Scientist: The target is a DUF2249 domain-containing protein from Moritella.

Target sequence: MTSHLHLLHLDVSELEAPEPMRQALVALAALSHGQCLVIYHRKNPVPLYPKLTALGFVYRVDIDNKNSTKTCVDDYCEDLSVVIKIAFKADELELAALTRMKK

Starting minibinder sequence: NNFSGLSPAKREDKRVLAWFYDRALEEVRKGRSPVEVFDELIRELRRAVGPLSPRMILYLRTLMELVAVSEGYKPNAIFLQ

All structures and binding outcomes here are computed predictions, not measurements.

In the first trial, is binding preserved, improved or reduced after changing the binder's lysine 10 to glycine and tyrosine 59 to isoleucine?

Colleague: Reduced, by prediction, so the start remains the template, the best design so far on which each trial builds. Gly10 loses the lysine's contact with target Ala30 and its hydrogen bond to the Leu31 backbone. Ile59 still meets target Ala29 and Leu55, but cannot make the tyrosine's hydrogen bonds to the Leu28 and Ala29 backbone. Either change could be responsible.

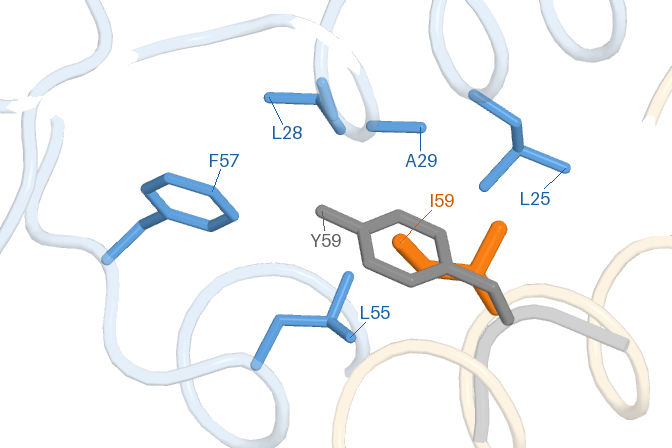
Tyrosine 59 to isoleucine near target Leu28, Ala29 and Leu55, with the old side chain gray, the new one orange and target residues blue. In every panel, a dashed line is a polar contact in that particular model; some don't hold up in repeat predictions, and the text doesn't count them.

Scientist: How does aspartate 13 to arginine stack up against the template?

Colleague: Ahead of it in predicted binding, and the change is carried forward. Asp13, in the binder's first helix, only grazes target Ala29, whereas Arg13 hydrogen-bonds to its backbone. Arginine's reach and ability to donate hydrogen bonds probably account for the gain.

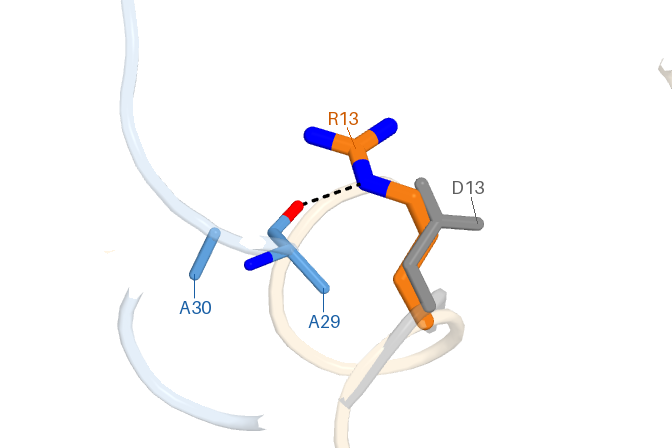
Aspartate 13 to arginine beside target Ala29 and Ala30.

Scientist: So if I change tyrosine 59 to arginine, does binding go down?

Colleague: Yes, it is predicted to drop. Tyr59, in the binder's third helix, lies against target Leu28, Ala29 and Leu55. Arg59 instead hydrogen-bonds to target Ser32 and the backbone from Ala29 to Leu31, and the binder sits differently. These polar contacts seem a poor exchange for covering the leucines.

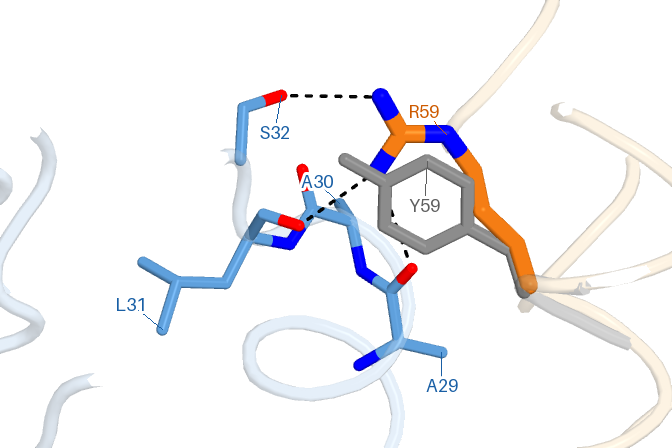
Tyrosine 59 to arginine near target Ala29 through Ser32, with the old binder laid onto the new pose.

Scientist: Might leucine 17 to alanine with threonine 62 to phenylalanine be expected to bind more poorly?

Colleague: Yes, poorer binding is expected. Phe62, in the third helix, keeps the threonine's contacts with target Leu25 and Lys51 and adds Ala54 and Leu55. In the first helix, though, Ala17 hardly reaches target Val26, where the leucine rests. That loss may outweigh the added packing.

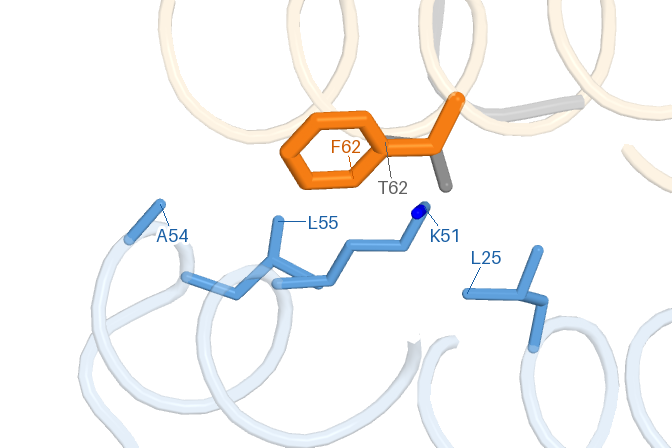
Threonine 62 to phenylalanine among target Leu25, Lys51, Ala54 and Leu55.

Scientist: What happens to binding following tyrosine 59 to isoleucine and leucine 66 to isoleucine?

Colleague: It is predicted to fall sharply. Ile59 gives up target Leu28, and farther along the third helix, Ile66 keeps target Pro18 and Met21 but loses Arg22. Binder Ser70 also leaves target Pro18, while binder Arg55 moves its hydrogen bond from the target backbone at Leu55 to Leu28. Isoleucine's earlier branching may fit position 66 poorly, though this pair cannot establish that.

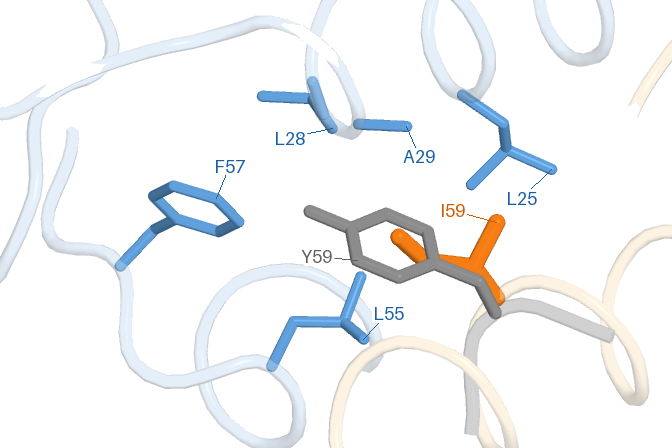
Tyrosine 59 to isoleucine beside target Leu28, Ala29 and Leu55.

Scientist: How does lysine 14 to phenylalanine compare with the template?

Colleague: Far behind it in predicted binding. Lys14 lies along target Val26 and Ala30, but with Phe14 the binder has no reliable placement. A rigid ring may be too bulky here, though there are no trustworthy new contacts to confirm it.

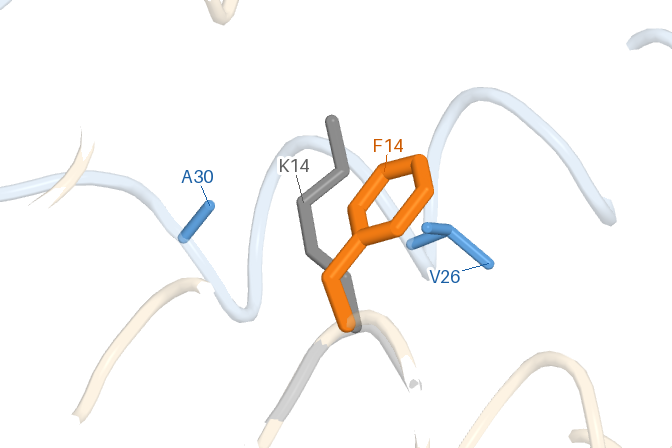
Lysine 14 to phenylalanine with target Val26 and Ala30.

Scientist: If I change arginine 13 to phenylalanine and glutamate 65 to glutamine, does binding go down?

Colleague: Yes, predicted binding drops. Phe13 touches target Ala29 but cannot hydrogen-bond to its backbone, although binder Tyr59 picks up such a bond. In the third helix, neutral Gln65 loses the glutamate's salt bridge to target Lys51. Both losses could contribute.

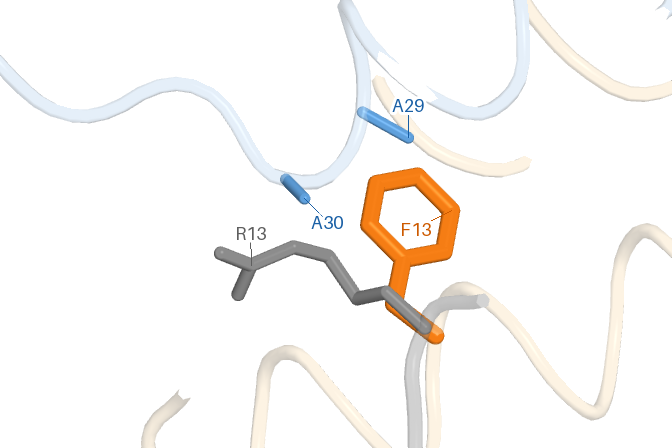
Arginine 13 to phenylalanine beside target Ala29 and Ala30.

Scientist: Might arginine 13 to tryptophan bind more poorly?

Colleague: Yes, much poorer binding is expected. Trp13 loses the hydrogen bond to target Ala29 and finds no lasting contact. Binder Tyr59 again bonds to that backbone, apparently without compensating. This suggests position 13 suits a long, flexible donor better than a bulky ring.

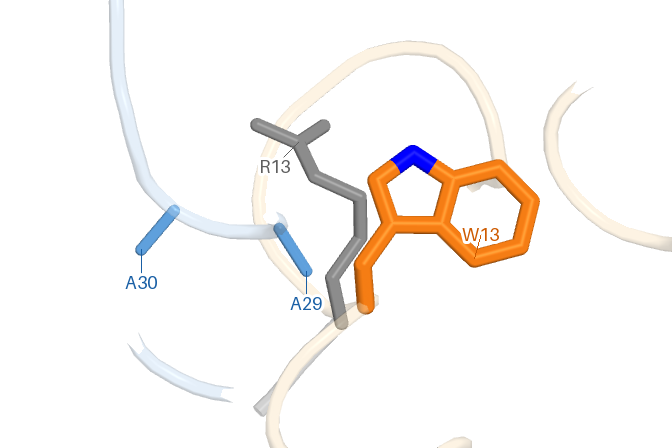
Arginine 13 to tryptophan near target Ala29 and Ala30.

Scientist: Is binding preserved, improved or reduced with glutamate 65 to glutamine alone?

Colleague: Greatly reduced, in the prediction. The salt bridge to target Lys51 disappears, and the binder shifts to a pose where Gln65 meets target Leu55. The charge may help position this template. The contacts don't explain why the same change costs less alongside Phe13.

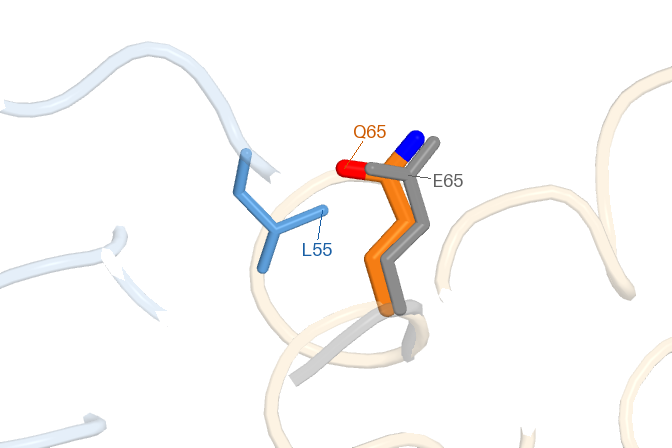
Glutamate 65 to glutamine near target Leu55, with the old binder laid onto the new pose.

Scientist: Where does leucine 66 to glutamate stand against the template?

Colleague: Far behind on computed binding. Leu66 nestles against target Pro18, Met21 and Arg22, while the variant finds no convincing bound arrangement. Burying a carboxylate against that largely nonpolar patch is probably costly, even with an arginine nearby.

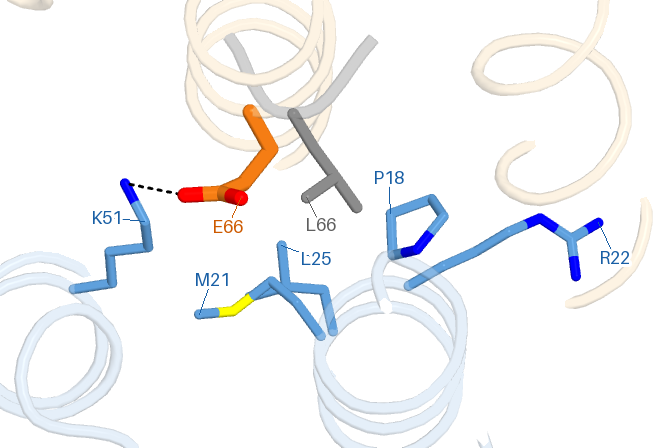
Leucine 66 to glutamate with target Pro18, Met21 and Arg22.

Scientist: So if I change glutamate 65 to serine, does binding fall?

Colleague: Yes, a steep fall is predicted. Short, uncharged Ser65 has no stable partner in place of target Lys51, and binder Ser70 loses target Pro18. Together with the glutamine result, this suggests the present template depends on the salt bridge.

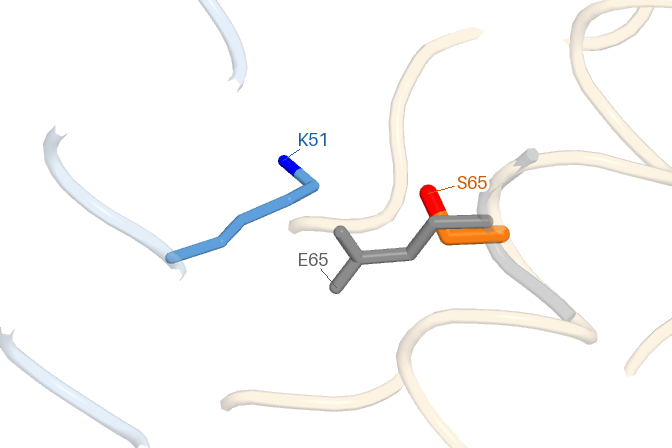
Glutamate 65 to serine near target Lys51.

Scientist: Would you expect weaker binding from leucine 6 to tyrosine with leucine 66 to histidine?

Colleague: Yes, far weaker binding is expected. In the template, the loop residue Leu6 touches target Ala30 and Leu66 covers the patch around target Met21. The variant cannot be placed with confidence. A polar ring may suit that patch badly, but Tyr6 could share the blame.

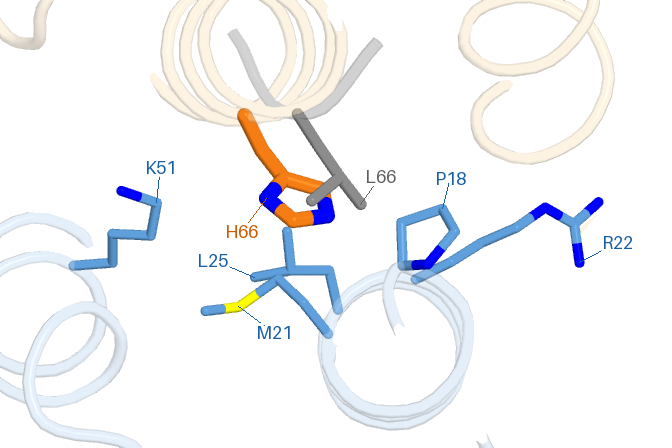
Leucine 66 to histidine with target Pro18, Met21 and Arg22.

Scientist: How does binding respond to lysine 10 to valine and leucine 17 to glutamine?

Colleague: It is predicted to be greatly reduced. Binder Lys10 touches target Ala30 and hydrogen-bonds to Ser32, while binder Leu17 covers target Val26. Valine cannot make that bond, and glutamine brings an amide to a hydrophobic contact. With no dependable structure for the variant, both explanations are tentative.

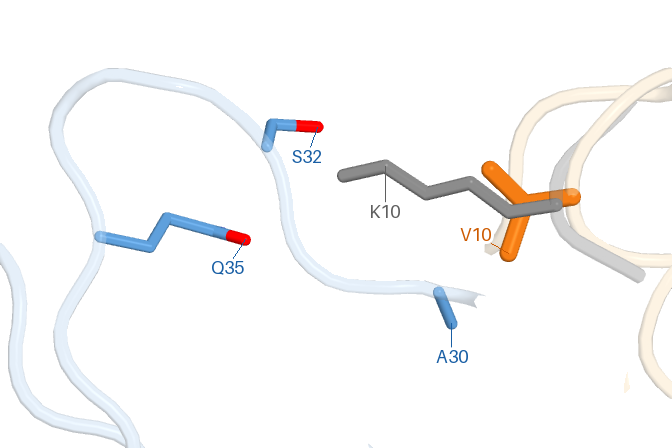
Lysine 10 to valine near target Ala30, Ser32 and Gln35, with the variant laid onto the earlier design's pose.

Scientist: How does leucine 6 to tyrosine with leucine 58 to lysine stack up?

Colleague: Far behind the template, by prediction. Binder Leu6 and Leu58 meet target Ala30 and Leu55 respectively. Neither replacement holds a contact, and the binder adopts another pose. A charge facing target Leu55 may be unfavorable, but again the effect of Tyr6 is not separated.

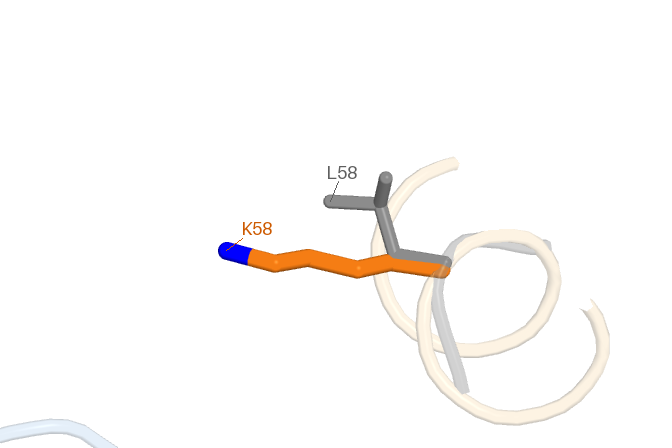
Leucine 58 to lysine, with the old binder laid onto the new pose and no target residue close enough to draw.

Scientist: If I combine leucine 17 to alanine with tyrosine 59 to isoleucine, does binding go down?

Colleague: No, predicted binding goes up, and both changes join the template. Ala17 keeps contact with target Val26, and Ile59 holds target Ala29 and Leu55 while giving up Leu28. Elsewhere, binder Asn2 gains a hydrogen bond to the target's His9 backbone, Arg13 bonds to target Ser32, and Met56 meets target Ala29. Binder Lys10 and Lys14 leave target Ala30, and Glu65 loses its salt bridge.

Each change also appears in an earlier losing pair, so context matters. Perhaps two smaller side chains together let the binder settle in a way that no longer needs the bridge.

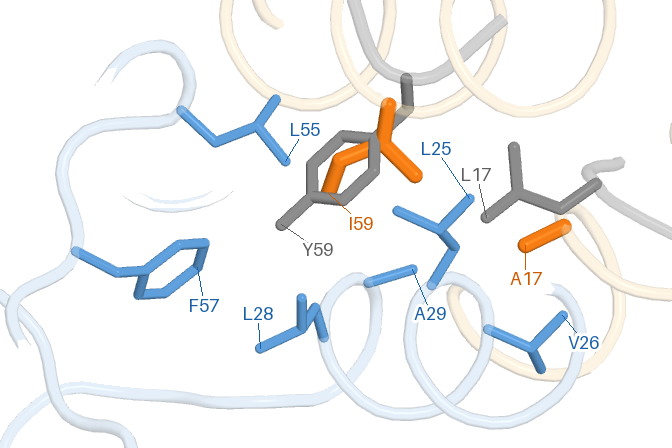
Tyrosine 59 to isoleucine and leucine 17 to alanine near target Val26, Leu28, Ala29 and Leu55.

Scientist: Might tyrosine 21 to phenylalanine with leucine 58 to tryptophan bind more poorly?

Colleague: Yes, much poorer binding is expected. Phe21 retains the contact with target Arg22, and Trp58 rests on target Leu55, which the leucine only brushes. The Glu65 salt bridge returns, but binder Asn2 and Arg13 lose their bonds to target His9 and Ser32. The large indole may disturb the fit, although the missing tyrosine hydroxyl could also matter.

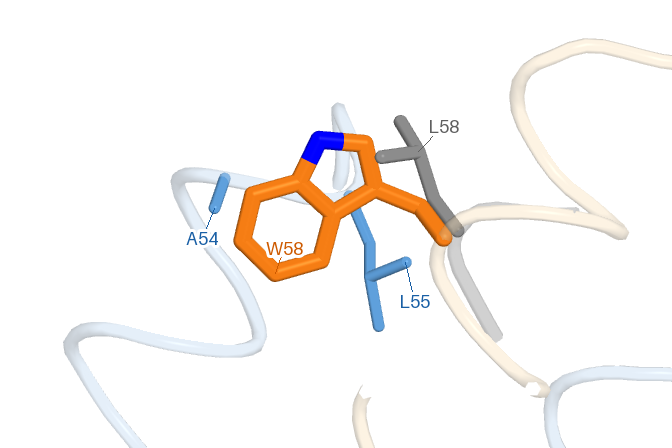
Leucine 58 to tryptophan beside target Ala54 and Leu55.

Scientist: Is binding preserved, improved or reduced following lysine 14 to isoleucine and threonine 62 to phenylalanine?

Colleague: Improved, by prediction, and this becomes the template. Ile14 keeps target Val26 and adds Ala30, while Phe62 keeps target Leu25 and Lys51 and adds Leu55. Binder Asn2 gains a bond to the target's Leu7 backbone, and binder Lys10 regains target Ala30 and replaces Arg13 as the partner of target Ser32. Fuller hydrophobic packing is a plausible cause, but neither change can take the credit alone.

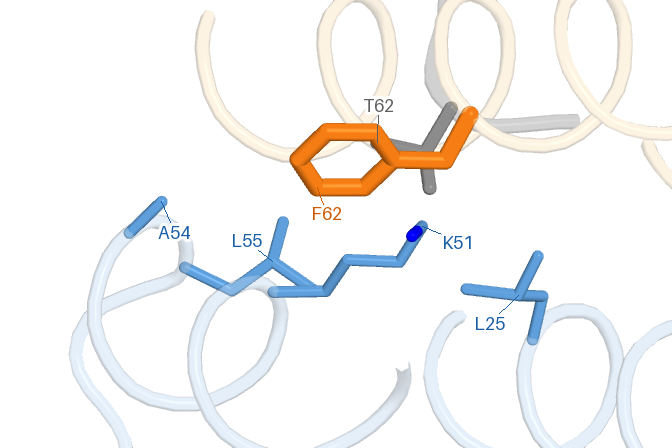
Threonine 62 to phenylalanine among target Leu25, Lys51, Ala54 and Leu55.

Scientist: How does isoleucine 59 to phenylalanine fare against that template?

Colleague: Behind it in modelled binding. Phe59 keeps the isoleucine's contacts with target Leu28, Ala29 and Leu55 and also reaches Phe57. However, binder Arg13 and Met56 stop packing against target Ala29, and Asn2 loses its bond to target Leu7. The ring seems to gain contact at the expense of other positions.

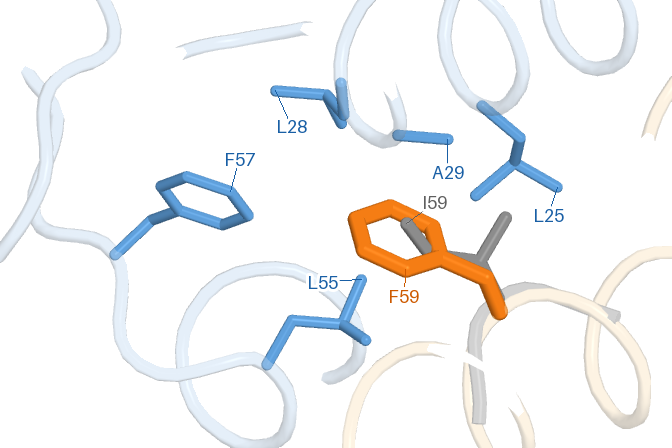
Isoleucine 59 to phenylalanine near target Leu28, Ala29, Leu55 and Phe57.

Scientist: So if I change phenylalanine 3 to valine and leucine 63 to methionine, does binding go down?

Colleague: No, it is predicted to hold about steady, and the template stays. Met63 keeps target Arg22 and Leu25 and adds Val26. In the binder's opening loop, Val3 loses the ring's contacts with target Leu8, Ala27 and Leu37. Binder Asn2 also loses its bonds to the target backbone, and Lys10 leaves target Ala30. Either the effects offset each other or the loop contributes little.

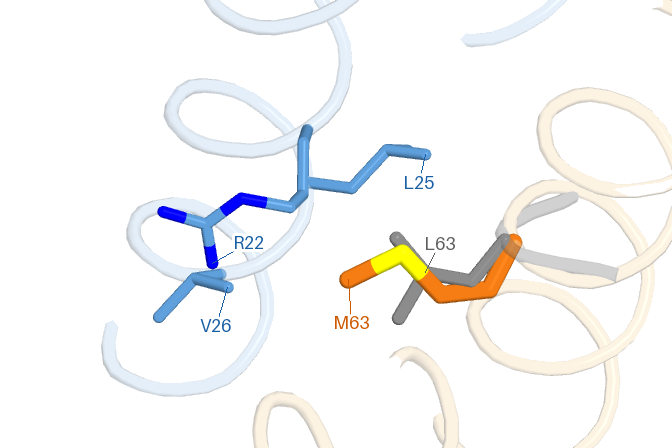
Leucine 63 to methionine beside target Arg22, Leu25 and Val26.

Scientist: Which design is best overall?

Colleague: The one carrying aspartate 13 to arginine, lysine 14 to isoleucine, leucine 17 to alanine, tyrosine 59 to isoleucine and threonine 62 to phenylalanine. It is predicted to bind far better than the start, with a confidently modelled interface.

Its sequence is: NNFSGLSPAKRERIRVAAWFYDRALEEVRKGRSPVEVFDELIRELRRAVGPLSPRMILILRFLMELVAVSEGYKPNAIFLQ

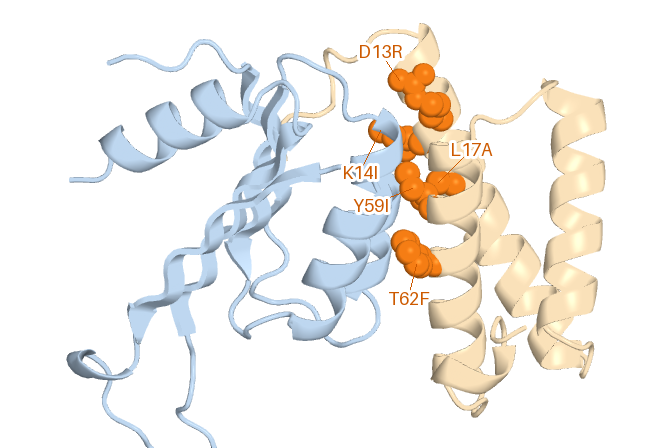
The whole final complex, with the target pale blue, the binder pale orange and side chains that differ from the start as orange spheres.

Scientist: What does this target want from a binder?

Colleague: The predictions favor closely fitted hydrophobic side chains on the binder's first and third helices. Leucine at 66 covers target Pro18, Met21 and Arg22, and every variant replacing it fares far worse. Leucine at 58 suits target Ala54 and Leu55, while 63 appears to accept leucine or methionine against target Leu25. Binder Ala17 with Ile59, followed by Ile14 with Phe62, are favored as pairs, together covering target Leu25, Val26, Ala29, Ala30 and Leu55.

Beside that patch, the predictions favor long hydrogen-bond donors: arginine at 13 for the target's Ala29 backbone, the only gain traced to a single change, and probably lysine at 10 for target Ser32 and Gln35. Glutamate at 65 appears important while it pairs with target Lys51, though the best design keeps the residue without the bridge. The value of the opening loop's contacts remains uncertain.

The predictions argue against charge at 59 or 66, aromatic rings at 13 or 14, and phenylalanine at 59 in the best design. Less certainly, they disfavor lysine or tryptophan at 58. Added bulk seems to help only when the rest of the interface can accommodate it.